The starting design is a 90-residue helical minibinder against an HTH iclR-type domain-containing protein from Sphingomonadales.

Target sequence: MASGTFDTRFGKLHALHSDALTRYLVECRHACDGDLDLFLIMAIIGERTFSAPRAPDSMSHDEFVTGTVGKIAPQPINLQSIADFSGIPRETVRRKLEILIGRGWVQRGEHGYVTATDVANHDLADLTSSTVRYLAAIETMLESQTVRSEV

Starting binder sequence: SKEEAVENAENMRDGFFRLFGDFLTDEDRERLNAALEEAREEAKDSREVYAIMRKAQREVAERVVERAERSADVSGEEVAELKRLRKSFQ

Folding the sequences together gives this model.
């Protein structure tokens, strides 16, 4: 049902989504020195550190920026898994991991596994504010689907 | 905590050393080691730990690029890579 609606209106939804997505990707790029691969690696680690199944149902953006370490159990990830998932060459991932570690955003634990730190939460606050704007745009797009069906 | 921040600062120094490698002088390494010691002894909280370390990283990255730009022994490709790394620590 929901997927059929998206297919019927694909052209319009694609255009609306593309507008929101490209604005968000520009912010992602800016947060990571103009390097989208650096952003992608950081995002993969961040998702493993603060994963959707484990994330609390209630947490404001201000609370998130303050810090999440110790509030859920992370699922650390290693270099090879990042490379396999992202498609970025292993040696490129290794070098970019050192950048993220040097900035304090990523910490290395036992056996070369990595997690994100609360420094990342603090430093990337403007970016995660952009996440909120992106989500608001999606909500508006989905609401326009509902309003139309009411007519 | 400050203690966790100091552990992360050690990782930040070590990552920085690995990134810049042989382009670092003994003086450059000492600047980062001194910053880490200052953070241990003087910082009041995690925020100050990171501020101390980031200032040192920025200063050293700038010195490395300036030195490389004037060196006959550093290729143009190496200088370009060092400039990209400096951007990450500004």

The binder gathers three helices around the end of one target helix and the loop that follows it, from Glu98 to Gly104. Binder helix 1 lays Asn8, Met12, Arg18 and Leu19 along this stretch. From helix 3, Arg54 and Gln57 hydrogen-bond to its backbone, while Tyr50 rests on target Val119. Helix 4 adds Leu85 and Phe89, and reaches the target's loop residue Asp33 with Lys87 and Ser88.

All structures and outcomes here are computed predictions, and none has been measured at the bench. Each variant is compared with the parent sequence, the best design up to that point.

## Variant 1: p.Asn8Met

Asn8, in binder helix 1, hydrogen-bonds to the backbone of target Gly104. With the parent sequence as the baseline, p.Asn8Met sharply lowers predicted affinity. The binder can no longer be placed reliably, so there are no new contacts to interpret. Perhaps a long, nonpolar side chain fits poorly against this loop.

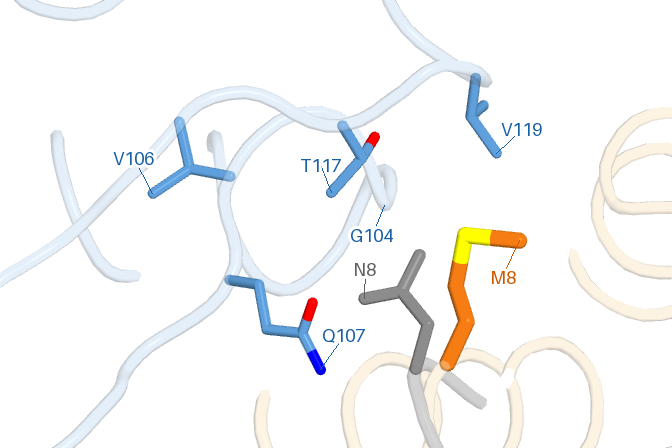
Binder mutation p.Asn8Met, with the old side chain in gray, the new one in orange, and target residues including Gly104 and Gln107 in blue. Throughout, dashed lines are the polar contacts of just the one model drawn; the text goes by what most predictions agree on, which may be fewer bonds.

## Variant 2: p.Ser88His

Ser88, in binder helix 4, hydrogen-bonds to target Asp33. Computed binding for p.Ser88His is essentially unaltered, and the mutation is not kept.

Histidine preserves the bond and adds packing against target Asp33 and Ile99. Elsewhere, binder Asn8 trades its backbone bond for contact with target Gln107, and binder Arg18 and Phe89 lose their packing against target Glu98 and Arg103, respectively. The gains and losses may cancel.

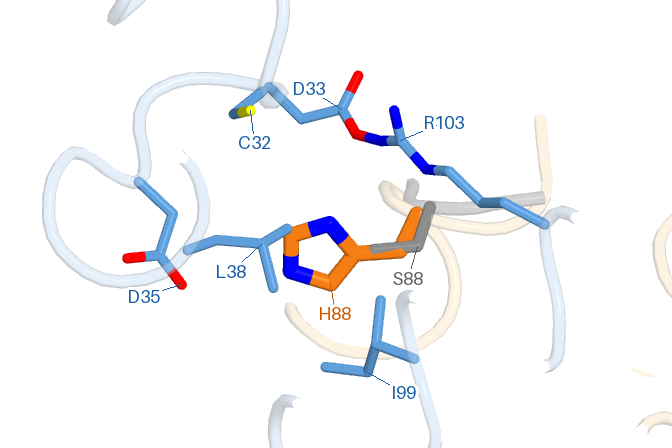
Binder mutation p.Ser88His, with target Asp33, Ile99 and Arg103.

## Variant 3: p.Asn8Glu

Here a longer, acidic side chain replaces the binder asparagine bonded to target Gly104. When p.Asn8Glu is modeled, the complex is strongly destabilized.

The glutamate lies against target Gln107 without making the backbone bond, while binder Met12 loses touch with target Gly102, and binder Phe89 with target Arg103. Both glutamate and methionine are longer than asparagine and lack its hydrogen-bond donor, which suggests that a short amide suits this spot.

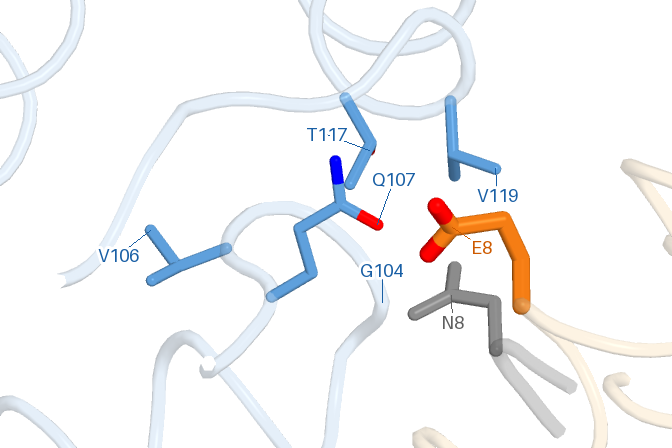
Binder mutation p.Asn8Glu, with target Gly104 and Gln107.

## Variant 4: p.Gly15Ala

Gly15, in binder helix 1, only grazes target Glu98 and Ile101. The p.Gly15Ala mutation leaves the design a much stronger predicted binder, and this variant becomes the parent sequence.

The new methyl group settles against target Ile101, with no other contacts changing. It probably fills a small hydrophobic gap. Alanine also favors helical structure far more than glycine does, which may steady helix 1.

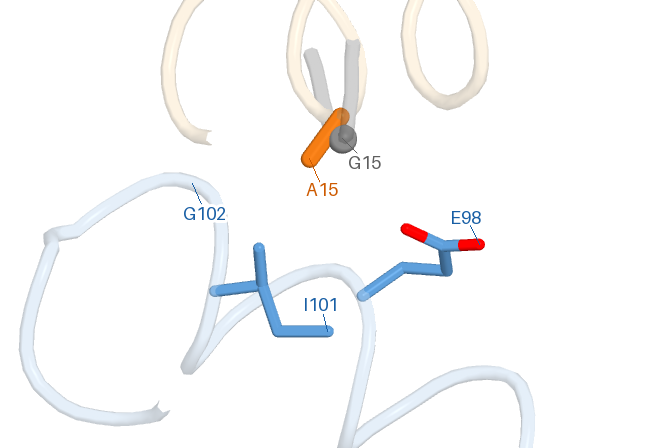
Binder mutation p.Gly15Ala, with target Glu98, Ile101 and Gly102.

## Variant 5: p.Ser88His

Binder Ser88, still bonded to target Asp33, again becomes histidine, now with Ala15 present. Following p.Ser88His, the design is predicted to bind more strongly, and the parent sequence now carries both mutations.

As before, the ring bonds to target Asp33 and packs against it and Ile99. This time the only loss is binder Lys87's packing against Asp33. Ala15 is the sole difference between the two backgrounds, and it may hold helix 1 in place while the larger ring is accommodated.

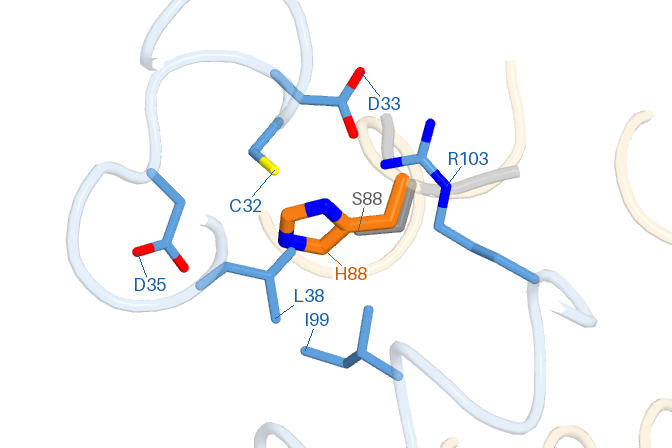
Binder mutation p.Ser88His, with target residues including Asp33 and Ile99.

## Variant 6: p.Leu19Lys

Leu19, in binder helix 1, nestles against target Glu98 and Ile99. What p.Leu19Lys produces in the prediction is much weaker binding.

Lysine keeps both contacts and adds a hydrogen bond to the backbone of target Arg95. However, binder Arg18 and Leu85 lose their packing against target Glu98 and Ile99, respectively. A charge here probably disturbs a hydrophobic cluster by more than the new bond repays.

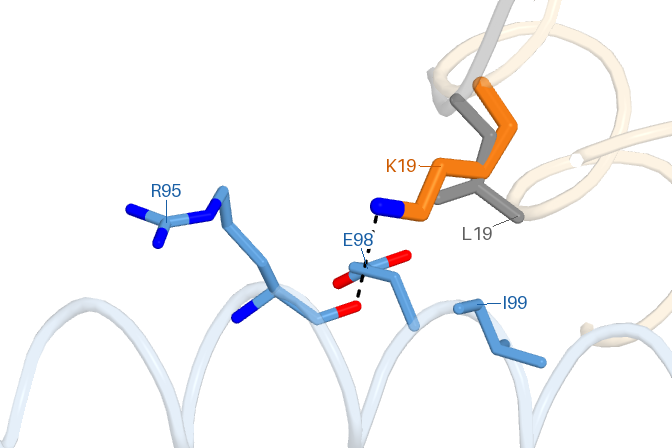
Binder mutation p.Leu19Lys, with target Arg95, Glu98 and Ile99.

## Variant 7: p.Lys87Glu

Lys87, in binder helix 4, now only brushes target Asp33. Relative to the parent sequence, p.Lys87Glu keeps predicted affinity near baseline and is not adopted. Glutamate makes just as little contact. Reversing a charge near an aspartate could be costly, so this side chain presumably faces mostly solvent.

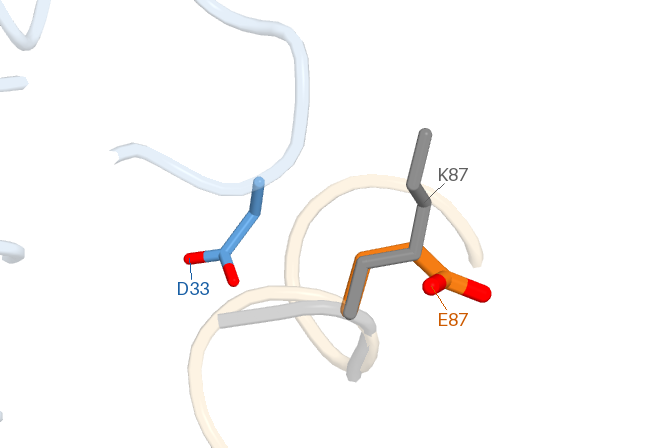
Binder mutation p.Lys87Glu, with target Asp33.

## Variant 8: p.Phe89Thr

Phe89, in binder helix 4, lies against target Gly102. The computed result for p.Phe89Thr is weaker binding.

Threonine finds no lasting contact with the target, although binder Lys87 returns to target Asp33. Glycine leaves its backbone open for a broad ring to cover, and threonine is probably too short to reach it.

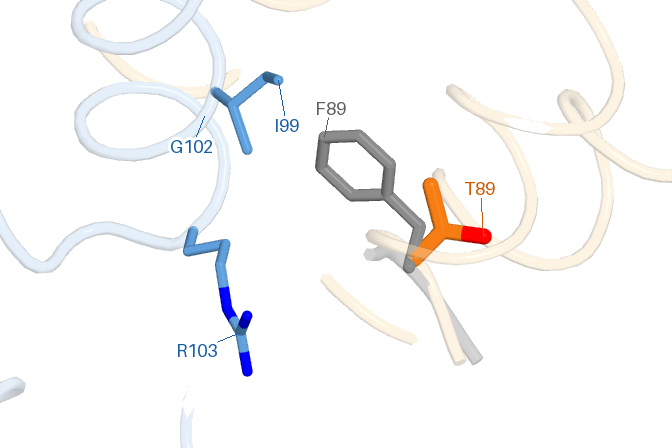
Binder mutation p.Phe89Thr, with target Ile99, Gly102 and Arg103.

## Variant 9: p.Leu19His

A polar ring replaces the binder leucine that sits against target Glu98 and Ile99. With p.Leu19His, the modeled complex is greatly destabilized.

Histidine touches both residues and bonds to the Glu98 backbone, but binder Arg18 and Leu85 lose the same packing as with lysine. The shared pattern suggests that this site needs a nonpolar side chain.

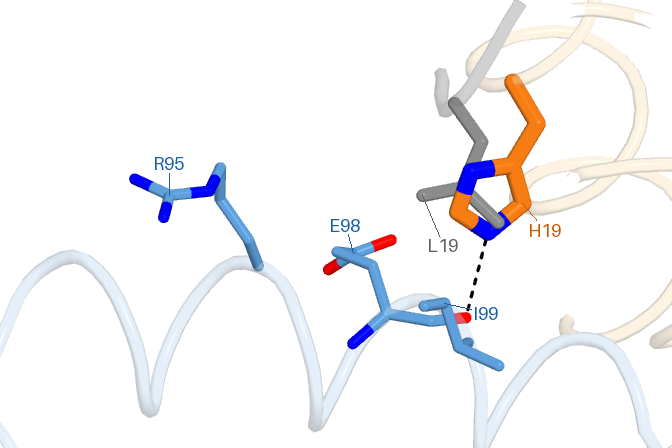
Binder mutation p.Leu19His, with target Arg95, Glu98 and Ile99.

## Variant 10: p.Met12Leu

Met12, in binder helix 1, stretches across target Gly102, Arg103 and Gly104. The p.Met12Leu mutation makes the design a weaker binder in the prediction.

Leucine reaches only Gly102, and binder Asn8 loses its bond to Gly104. Since both side chains are hydrophobic, shape is the likely cause: flexible, unbranched methionine can follow the end of the target helix more closely.

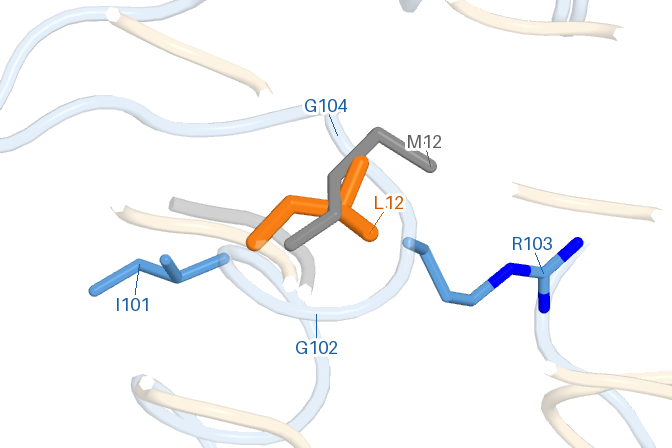
Binder mutation p.Met12Leu, with target Gly102, Arg103 and Gly104.

## Variant 11: p.Leu19Ile

Binder Leu19, against target Glu98 and Ile99, is exchanged for its isomer. After p.Leu19Ile, the design is expected to bind about as strongly as before, so leucine stays.

Isoleucine makes the same contacts and leaves those of its neighbors intact. Aliphatic character seems to matter more here than the position of the branch.

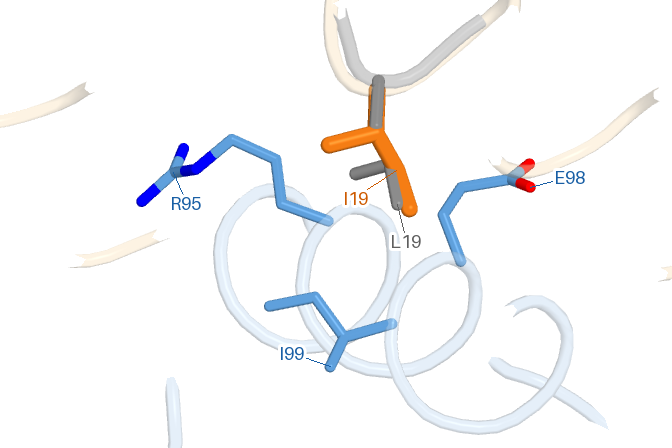
Binder mutation p.Leu19Ile, with target Arg95, Glu98 and Ile99.

## Variant 12: p.Gln57Met

Gln57, in binder helix 3, hydrogen-bonds to the backbone of target Gly102. What p.Gln57Met yields is essentially unaltered predicted binding, and glutamine is retained.

Methionine gives up the bond and hardly touches Gly102. The bond apparently contributes little on balance, at least when the replacement is of similar size.

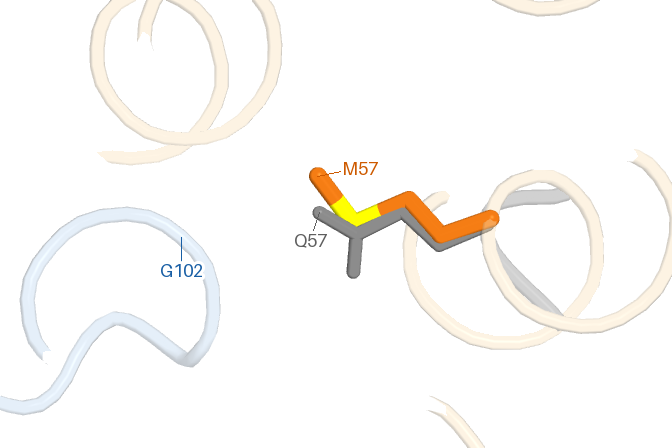
Binder mutation p.Gln57Met, with target Gly102.

## Variant 13: p.Gln57Arg

The same binder glutamine, bonded to target Gly102, gives way to a longer, positively charged residue. Against the parent sequence, p.Gln57Arg greatly lowers computed affinity.

Arginine keeps the bond, but its surroundings rearrange. Binder Arg54 loses its bond to the backbone of target Arg103, and binder His88 leaves target Asp33 to bond with Arg103. Binder Lys87 and Phe89 pick up packing against Asp33 and Arg103, respectively. The extra bulk, and perhaps the charge, seems to displace useful contacts.

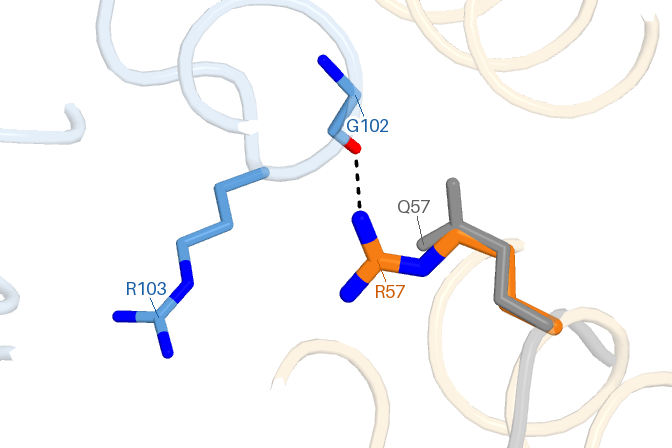
Binder mutation p.Gln57Arg, with target Gly102 and Arg103.

## Variant 14: p.Asn11Arg

Asn11, in binder helix 1, makes only glancing contact with target Ile101. Computed binding for p.Asn11Arg is about the same, and the parent sequence stands.

Arginine reaches out to hydrogen-bond with target Gln107. Such a peripheral bond may only just repay the cost of displacing water and ordering a long side chain.

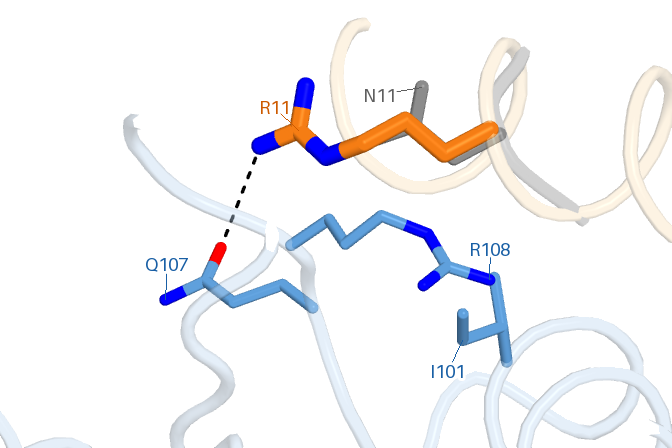
Binder mutation p.Asn11Arg, with target Ile101, Gln107 and Arg108.

## Variant 15: p.Lys87Ala

Binder Lys87, which skims target Asp33, is trimmed to a methyl group. When p.Lys87Ala is modeled, the complex is essentially unaffected, and lysine stays. Alanine also makes little contact. Together with the glutamate result, this suggests that position 87 contributes little in this background.

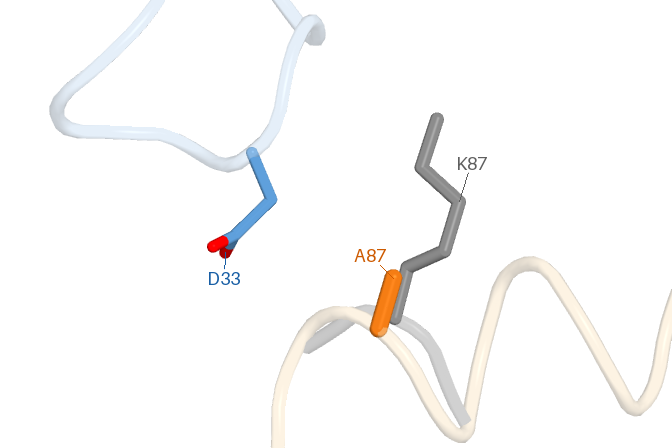
Binder mutation p.Lys87Ala, with target Asp33.

## Variant 16: p.Gln57Tyr

An aromatic ring replaces the binder amide bonded to target Gly102. The p.Gln57Tyr mutation leaves a far weaker predicted binder.

Tyrosine scarcely meets Gly102, and binder Lys87 regains its packing against target Asp33. These contacts do not explain the drop, since methionine loses the same bond harmlessly. Limited room at position 57 would fit all three substitutions.

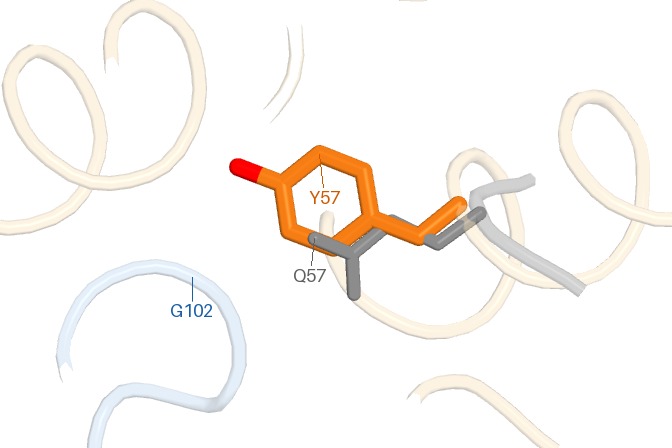
Binder mutation p.Gln57Tyr, with target Gly102.

## Variant 17: p.Arg18Lys

Arg18, in binder helix 1, packs against target Glu98 and forms a salt bridge with it, close to the like charge of target Arg108. Following p.Arg18Lys, predicted binding is about as strong as before, and arginine is retained.

Lysine loses the packing but keeps the salt bridge and remains near Arg108. The positive charge may therefore matter more than the group carrying it.

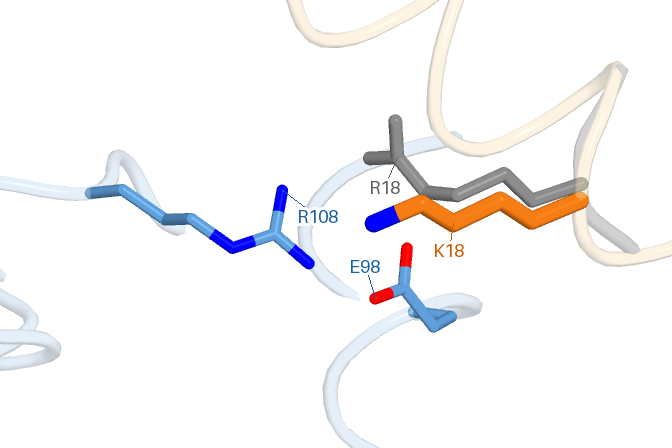
Binder mutation p.Arg18Lys, with target Glu98 and Arg108.

## Variant 18: p.Phe89Tyr

A hydroxyl is added to the binder ring covering target Gly102. What p.Phe89Tyr produces is much weaker computed binding.

The ring still covers Gly102, and binder Lys87 again meets target Asp33, so the contacts offer no clear explanation. The hydroxyl may be crowded, or partly buried without a partner.

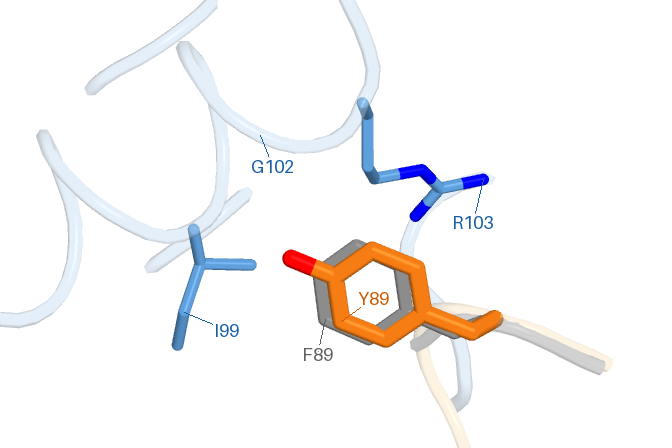
Binder mutation p.Phe89Tyr, with target Ile99, Gly102 and Arg103.

## The final design

The best design is variant 5, p.Gly15Ala + p.Ser88His. It is predicted to bind much more strongly than the starting design, with a confidently modeled interface.

Final binder sequence: SKEEAVENAENMRDAFFRLFGDFLTDEDRERLNAALEEAREEAKDSREVYAIMRKAQREVAERVVERAERSADVSGEEVAELKRLRKHFQ

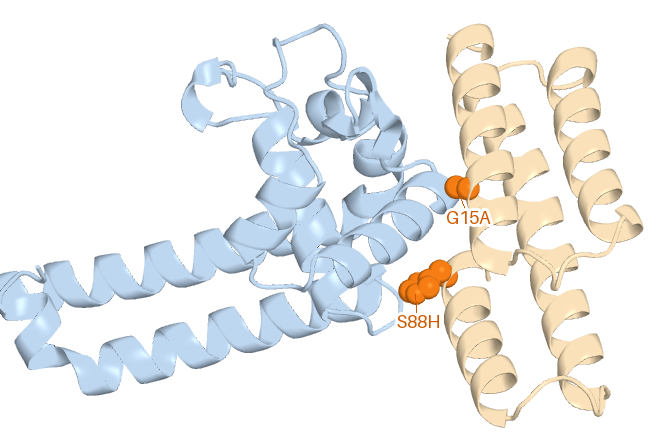
The final complex, with the target in pale blue, the binder in pale orange, and binder Ala15 and His88 as orange spheres.

The predictions favor a binder that fits closely around target Glu98 to Gly104, largely through nonpolar side chains. On the binder, that means alanine at 15 against target Ile101, flexible methionine at 12 across the helix end, leucine or isoleucine at 19, and phenylalanine at 89 over target Gly102.

Around that core, they favor asparagine at binder position 8 and, with Ala15 present, histidine at 88 spanning target Asp33 and Ile99. Either arginine or lysine serves at 18, and glutamine or methionine at 57, while 11 and 87 tolerate the changes tried. Binder Tyr50 and Leu85 also pack against the target, and Arg54 forms a salt bridge with target Asp123, but their preferences are untested.

The changes to avoid, as modeled, are longer side chains at 8, leucine at 12, polar or charged residues at 19, bulky ones at 57, and either a small polar residue or an added hydroxyl at 89. On this surface, an extra hydrogen bond is not predicted to make up for disturbed packing.